The target is a WG containing repeat-containing protein from Prevotella sp. tf2-5.

Target sequence: MCNMKEEQDLIPYSDDNSKMGYKNLQGQIVIPAQWNMVYNFHEGLAMVQNWQYGFIDKTGKVVIPLEWDNCESFSEGLAVVERDGKCGYVNKSGELVIPLVWNYAHPFYKGRAIVFDDKQRYIDKEGNVIWTRERTAPQMIKISDTCEMDINDMVIIEDLNELGDVVDSEEFFKAIDDILEGNGKKGTSDK

Starting binder sequence: NSDYFKGVKNMKEYVQAMIELLQKMLDMLEQDKGKGNEELKQFLISIIKKKIEFLQKKLARMQ

A model of the two together, with the target as the first chain:
Amino acid sequence: MCNMKEEQDLIPYSDDNSKMGYKNLQGQIVIPAQWNMVYNFHEGLAMVQNWQYGFIDKTGKVVIPLEWDNCESFSEGLAVVERDGKCGYVNKSGELVIPLVWNYAHPFYKGRAIVFDDKQRYIDKEGNVIWTRERTAPQMIKISDTCEMDINDMVIIEDLNELGDVVDSEEFFKAIDDILEGNGKKGTSDK
Amino acid sequence: NSDYFKGVKNMKEYVQAMIELLQKMLDMLEQDKGKGNEELKQFLISIIKKKIEFLQKKLARMQ
Repeated sequence: MCNMKEEQDLIPYSDDNSKMGYKNLQGQIVIPAQWNMVYNFHEGLAMVQNWQYGFIDKTGKVVIPLEWDNCESFSEGLAVVERDGKCGYVNKSGELVIPLVWNYAHPFYKGRAIVFDDKQRYIDKEGNVIWTRERTAPQMIKISDTCEMDINDMVIIEDLNELGDVVDSEEFFKAIDDILEGNGKKGTSDK
Repeated sequence: NSDYFKGVKNMKEYVQAMIELLQKMLDMLEQDKGKGNEELKQFLISIIKKKIEFLQKKLARMQ
């Protein structure tokens, strides 16, 4: 059985004409430079771009045609695709399994994806809405004696999984609570 | 939140609006002279900066 680990053994390179392809770790060309832009392999496929975006396999074969206005790398078997300002998700065969109905979409993480139409929502891999963020009455978190933030505004910074930090919305707010609790515990049990 | 995204009709506009809002939050935190929870302030500043960098890279791909 093939080793299915992440595709760090195919490294992007540029040729003299600013076209991109991939070399192996020995510096040998595996996929000749032919794309305006290439990206790292994720889950056996790599996003490539000329005017539009598509996906290739490790042999350089186009698996998902370059006809998307924007894409994200595959995560948990699905990739965000965008056409005409709307986002949806394709599987590894290029089938659109979640329709182009979202104004913004994140890659899947832990079986969920954050999407936005008029509200921020979580969806499952079938596209069912499993949670919708509702704006509540202002709940102010005090940063200093002259600075407060409404928690309703802080949720826009909550999804950091694509930044290399392991902070999703639950972990983000838990970290805030831990910081506030740590500062508050020295005098009394003040929670 | 809904007010910041009112009239947003596509991914590019959404990303631009998000960057603008995050930058306003960052400016507020960095210009704050008040006494308070410095650990929380720096945590938020760090995360907001990383999010802005990520969104700016995403926006650049849309051009």

All structures and binding outcomes here are computed predictions, with no experimental measurement behind them.

What does K9W/L29Y/K58Y do to the starting binder, our baseline? K9 grazes target G85, K86 and N103, while L29, in the binder's first helix, rests against target I143 and M149. K58, in the second helix, forms a salt bridge with target E72 and a hydrogen bond with Y104.

Prediction: Binding is much weaker, and the variant cannot be placed reliably on the target. Tyrosine may crowd the space around position 29 and cannot supply K58's positive charge, but no single mutation can be blamed.

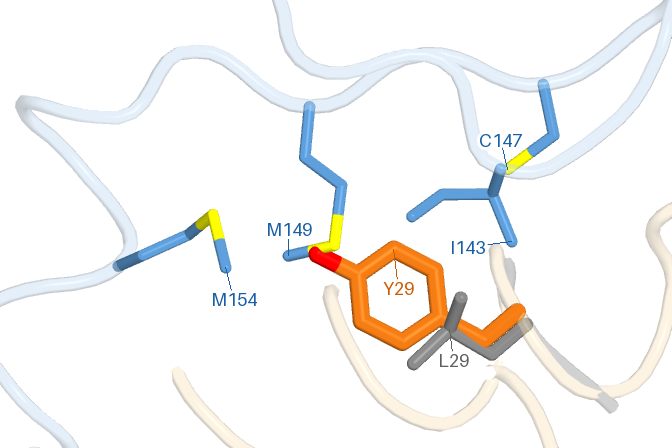
L29Y, overlaid on the baseline pose near target I143, C147, M149 and M154, with the old side chain gray, the new one orange and target residues blue. These views use one predicted model apiece and draw its polar contacts as dashes; only those that persist from model to model count as bonds in the text.

How does I47V/K58I compare? Both positions lie in the second helix, where I47 touches target F172 and K58 pairs with target E72.

Prediction: Affinity falls, and the binding geometry is uncertain. Valine has less reach toward F172, and isoleucine can form no salt bridge, so either change could contribute.

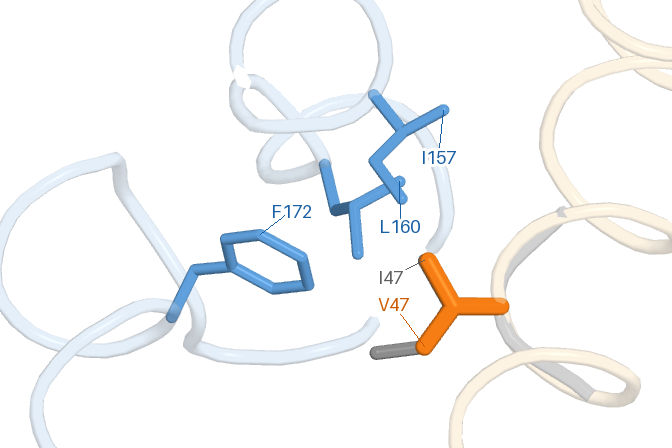
I47V, overlaid on the baseline pose near target I157, L160 and F172.

What about K9F/N37T? K9 has only glancing contacts. N37, in the loop between the binder's helices, hydrogen-bonds to target N183 and makes a backbone-to-backbone bond with target I143.

Prediction: The variant binds more weakly, with no dependable model of the complex. Threonine branches close to the backbone and might alter the loop's shape, although the phenylalanine could matter too.

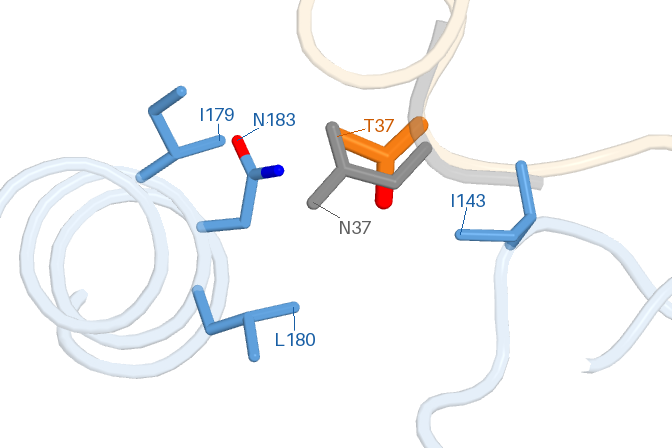
N37T, overlaid on the baseline pose near target I143, I179, L180 and N183.

What follows from F5M/M25V/K35I? F5, near the binder's N terminus, touches target F116 and I156, and M25 in the first helix meets target M149 and D153. In the connecting loop, K35 hydrogen-bonds through its backbone to target D145.

Prediction: Affinity drops sharply, and no convincing pose emerges. Valine is shorter than methionine and less suited to a helix, which may loosen the middle of the interface. Its effect cannot be separated from the other two.

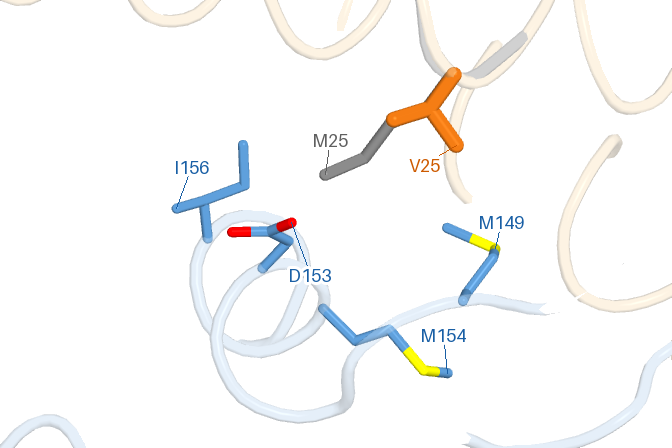
M25V, overlaid on the baseline pose near target M149, D153, M154 and I156.

How does the binder respond to G34S/L40H? The backbone of loop residue G34 hydrogen-bonds to target T146. L40, early in the second helix, sits against target I143, I176 and I179.

Prediction: Binding is far weaker, and the binder's placement is unresolved. A polar histidine probably suits those isoleucines poorly, and serine may restrict a loop that glycine leaves free to turn.

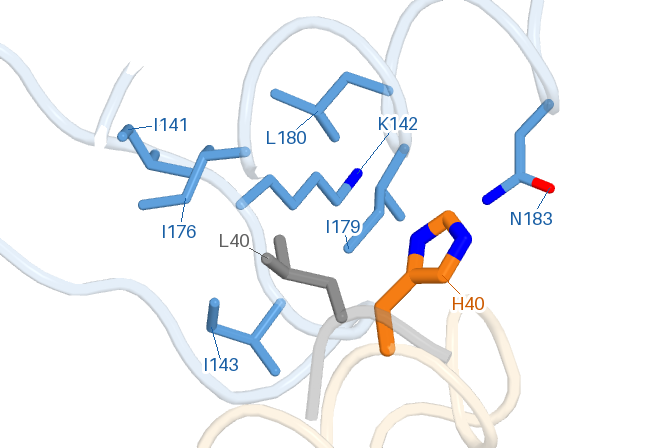
L40H, overlaid on the baseline pose near target I141, I143, I176 and I179.

What happens with D32T/N37H/F54Y? Loop residue D32 hydrogen-bonds to target S144 and T146 and touches C147. N37 bonds to target I143 and N183, while F54 in the second helix contacts target L163.

Prediction: There is a large fall in affinity, with no trustworthy pose. Threonine lacks the carboxylate that can accept hydrogen bonds from neighboring hydroxyl groups, which is one plausible cause among the three changes.

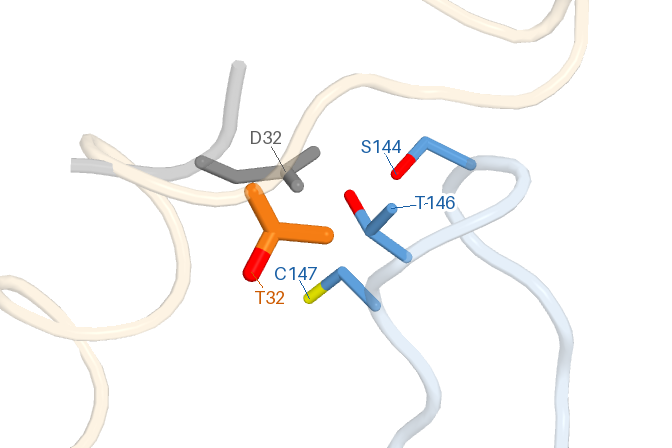
D32T, overlaid on the baseline pose near target S144, T146 and C147.

Where does M11S/D32V lead? M11, in the first helix, lies against target E82, C87 and Y104, with a backbone bond to N103. D32 links the loop to target S144 and T146.

Prediction: The variant binds much more weakly and has no well-defined position on the target. Serine is probably too small to fill methionine's place, and valine's side chain cannot hydrogen-bond, so separate parts of the interface may suffer together.

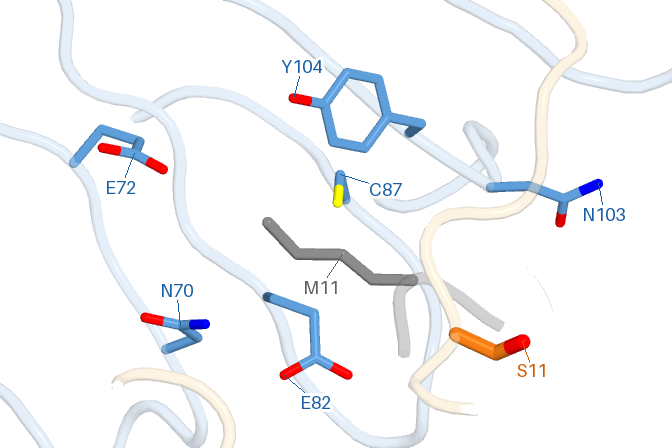
M11S, overlaid on the baseline pose near target E82, C87, N103 and Y104.

What is the effect of N10T/N37Y/F43K? N10 touches target G85, and N37 bonds to target I143 and N183. F43, in the second helix, covers target F172, A175, I176 and I179.

Prediction: Affinity declines, and the modelled arrangement is unreliable. Placing a charged lysine against that nonpolar target helix is a likely cost, though the two loop mutations may share responsibility.

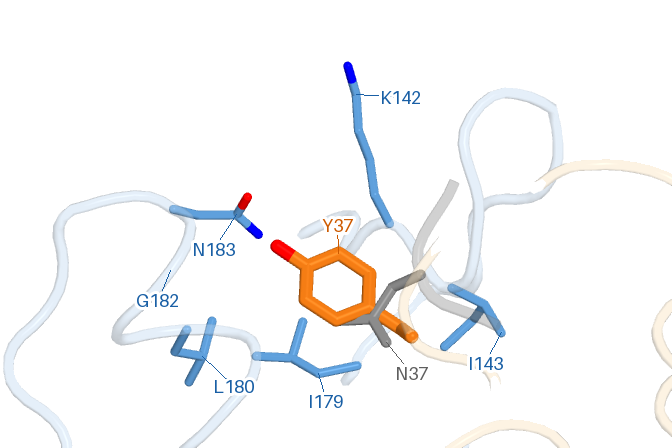
N37Y near target K142, I143, I179 and N183.

How does F5L/L44F/F54V fare? F5 contacts target F116 and I156. In the second helix, L44 touches target M154 and F172, and F54 touches target L163.

Prediction: Binding is much stronger, and this variant becomes the baseline. F44 keeps leucine's partners and also reaches target I141, I143, M149 and I176. L5 lies against target F116 and Q120, V54 meets target L160 and L163, and binder Y14 gains a hydrogen bond to target Q120. The larger ring at 44 plausibly fills a hydrophobic hollow that leucine left partly empty, but the gain belongs to the three mutations together.

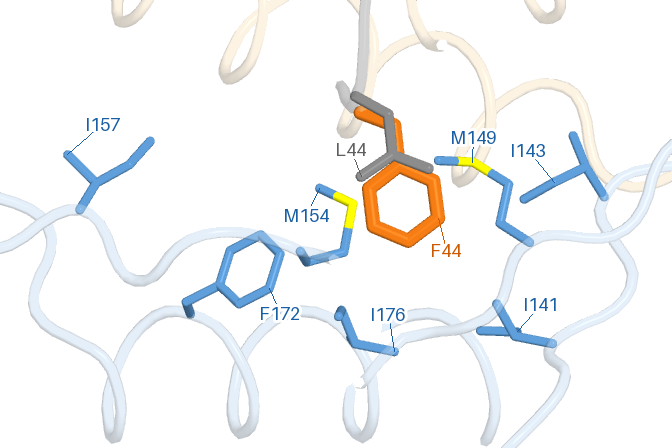
L44F among target I141, I143, M149, M154, I157, F172 and I176.

What does L29D/I48R do to this baseline? L29 rests against target I143 and M149, while I48 in the second helix now has no consistent target partner.

Prediction: Affinity falls steeply, and the complex cannot be modelled with confidence. Burying aspartate's charge against nonpolar side chains would be costly, and arginine may disturb the packing around position 48.

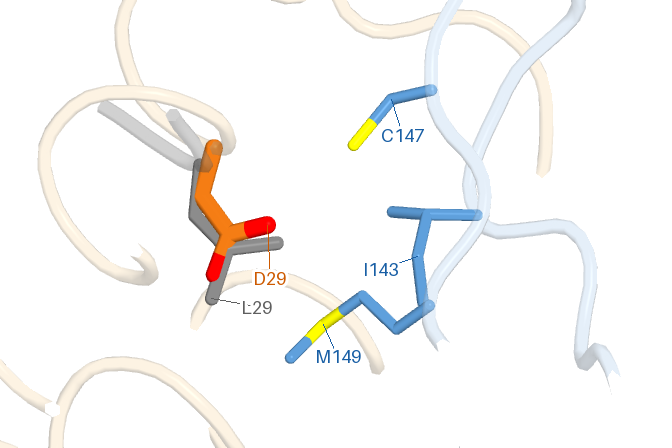
L29D, overlaid on the baseline pose near target I143, C147 and M149.

What comes of K9N/K35H? K9 brushes target G85 and N103, and K35 uses its backbone to bond with target D145.

Prediction: Binding weakens greatly, even though both new residues keep those contacts. Elsewhere, binder M11 loses its backbone bond to target N103, and binder L5 and V8 part from target Q120 and F116, respectively. Removing two lysines might reduce attraction to this acidic target, but the local contacts do not explain so large a loss.

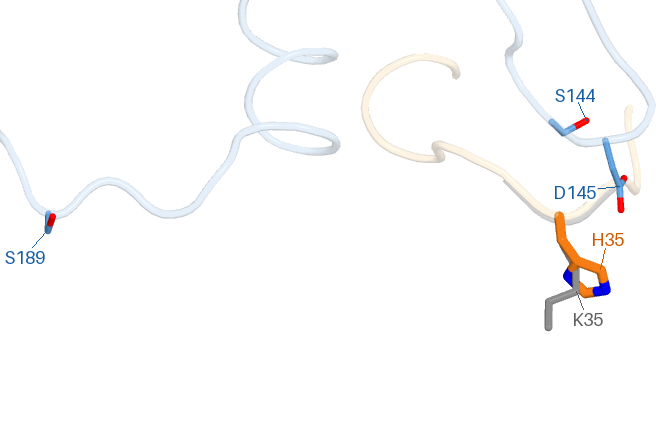
K35H near target S144, D145 and S189.

How does D27Q/L40I perform? D27, in the first helix, has no regular contact with the target. L40 sits against target I141, I143, I176 and I179.

Prediction: Affinity rises, and the baseline takes on both mutations. Q27 also stays clear of the target, while I40 shifts to target D178 and I179. Binder M11, M18 and L21 gain contacts with target V80, L160 and D153, respectively, and binder N37 loses its backbone bond to target I143. The binder may seat itself better, or benefit from carrying less negative charge near an acidic target; neither mutation is tested alone.

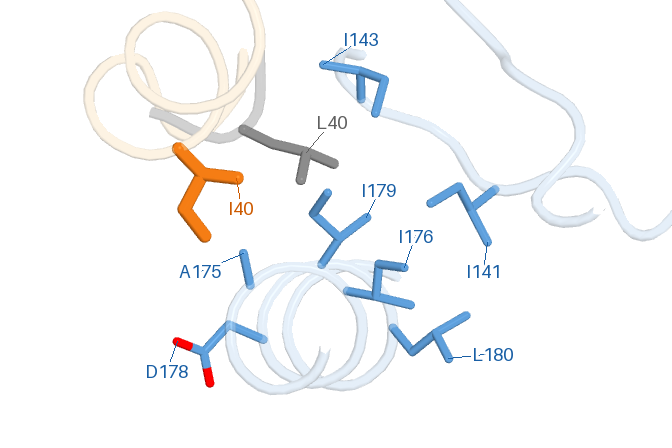
L40I near target I141, I143, I176, D178 and I179.

What results from L5D/L29F/K50N? L5 touches target F116 and Q120, and L29 touches target I143 and M149. K50, in the second helix, only skims target D165.

Prediction: Binding is far weaker than the baseline's, and no pose is credible. Aspartate is probably a poor partner for the target's F116 ring, and phenylalanine may fit less well than leucine at 29.

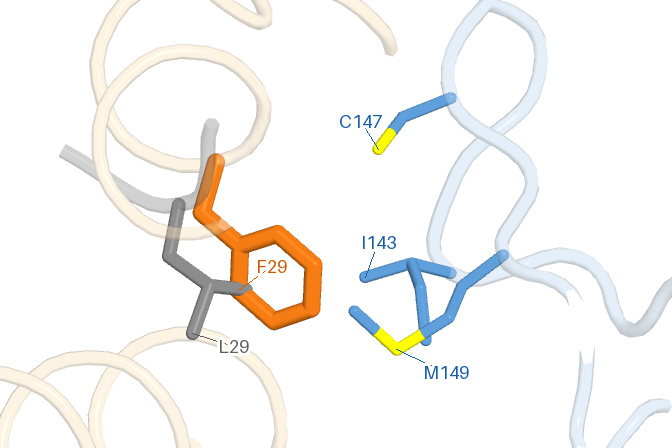
L29F near target I143, C147 and M149.

What changes with D3Y/G34S/F43L? D3, near the N terminus, has no lasting target contact. G34 bonds through its backbone to target T146, and F43 lies against target E171, F172 and A175.

Prediction: Affinity takes a large fall. Y3 finds no steady partner, S34 hydrogen-bonds to target S144 and T146, and L43 keeps only a faint contact with target F172. Binder Y14 also loses its bond to target Q120. Losing the aromatic cover at 43 may outweigh serine's new bonds, although G34S has now appeared in two variants predicted to bind much more weakly and could itself be costly.

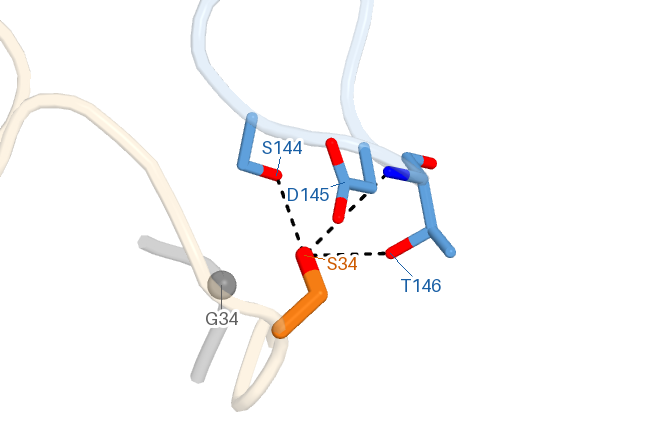
G34S near target S144, D145 and T146.

How does L29F/K51R/M62F compare? L29 touches target I143 and M149, and M62 near the C terminus touches target N70. K51, in the second helix, forms a salt bridge with target D165 and hydrogen-bonds to N161 and the backbones of L160 and D165.

Prediction: The variant binds much more weakly. Both phenylalanines keep their predecessors' partners. R51 retains the salt bridge but trades lysine's other hydrogen bonds for one to the backbone of target I157. Arginine's broad, flat tip may fit this target loop less well than lysine's compact amine, though the added rings could also contribute.

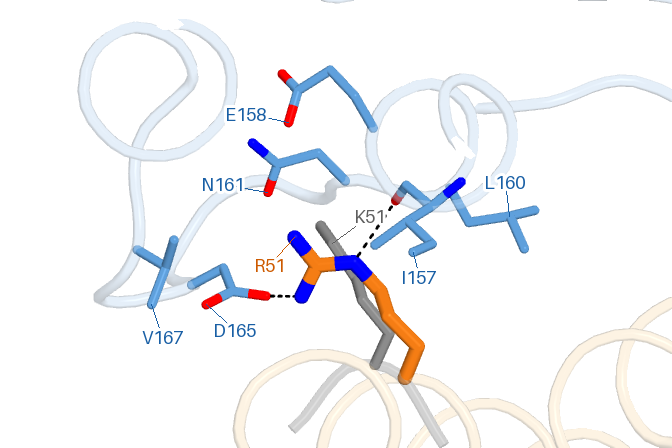
K51R near target I157, L160, N161 and D165.

What does M28I/K41E/M62K do? M28, in the first helix, lies along target C147 and M149. K41, in the second, touches target I143, and M62 touches target N70.

Prediction: Affinity is greatly reduced, and the binder's position is uncertain. Branched isoleucine may not follow the target strand as flexible methionine does, and glutamate at 41 may be repelled by the acidic target. The individual effects remain unknown.

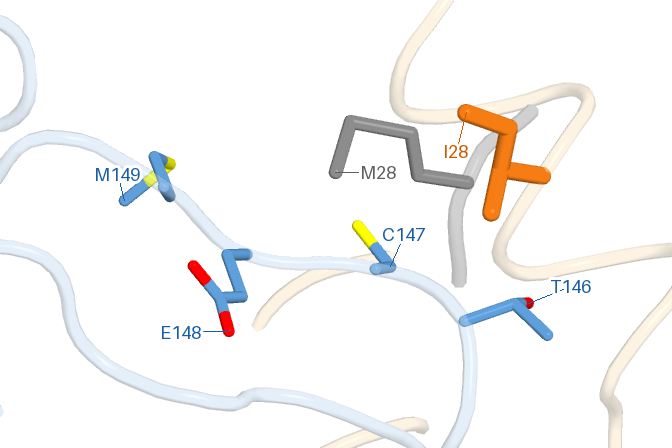
M28I, overlaid on the baseline pose near target T146, C147, E148 and M149.

The best design overall is F5L/D27Q/L40I/L44F/F54V. It has a confidently modelled interface and is predicted to bind much more strongly than the starting binder.

Final binder sequence: NSDYLKGVKNMKEYVQAMIELLQKMLQMLEQDKGKGNEEIKQFFISIIKKKIEVLQKKLARMQ

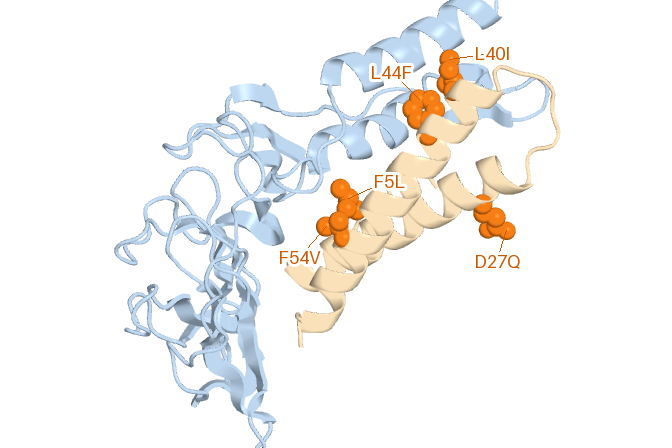
The final complex, with the target pale blue, the binder pale orange and side chains that differ from the start shown as orange spheres.

Because every variant combines mutations, the preferences at individual positions are inferences. The predictions favor a hydrophobic center, with binder F43 and F44 against the target helix bearing F172 and A175, flanked by aliphatic I40 and I47. Binder M25, M28 and L29 cover the neighboring surface around target M149. Every variant replacing L29, whether with an aromatic or an acidic residue, has much lower predicted affinity. Near the N terminus, the models favor nonpolar L5 against target F116, a long side chain at 11 beside target C87 and Y104, and Y14 bonded to target Q120.

Around that center, the predictions favor keeping binder D32 and G34 beside the target's S144 to T146 segment, along with K35. They also favor lysines at 51 and 58, facing target D165 and E72. They argue against putting charged or polar groups into the hydrophobic contacts, shrinking the side chains at 11 and 43, or assuming that an extra hydrogen bond or a like-charged replacement will improve the fit.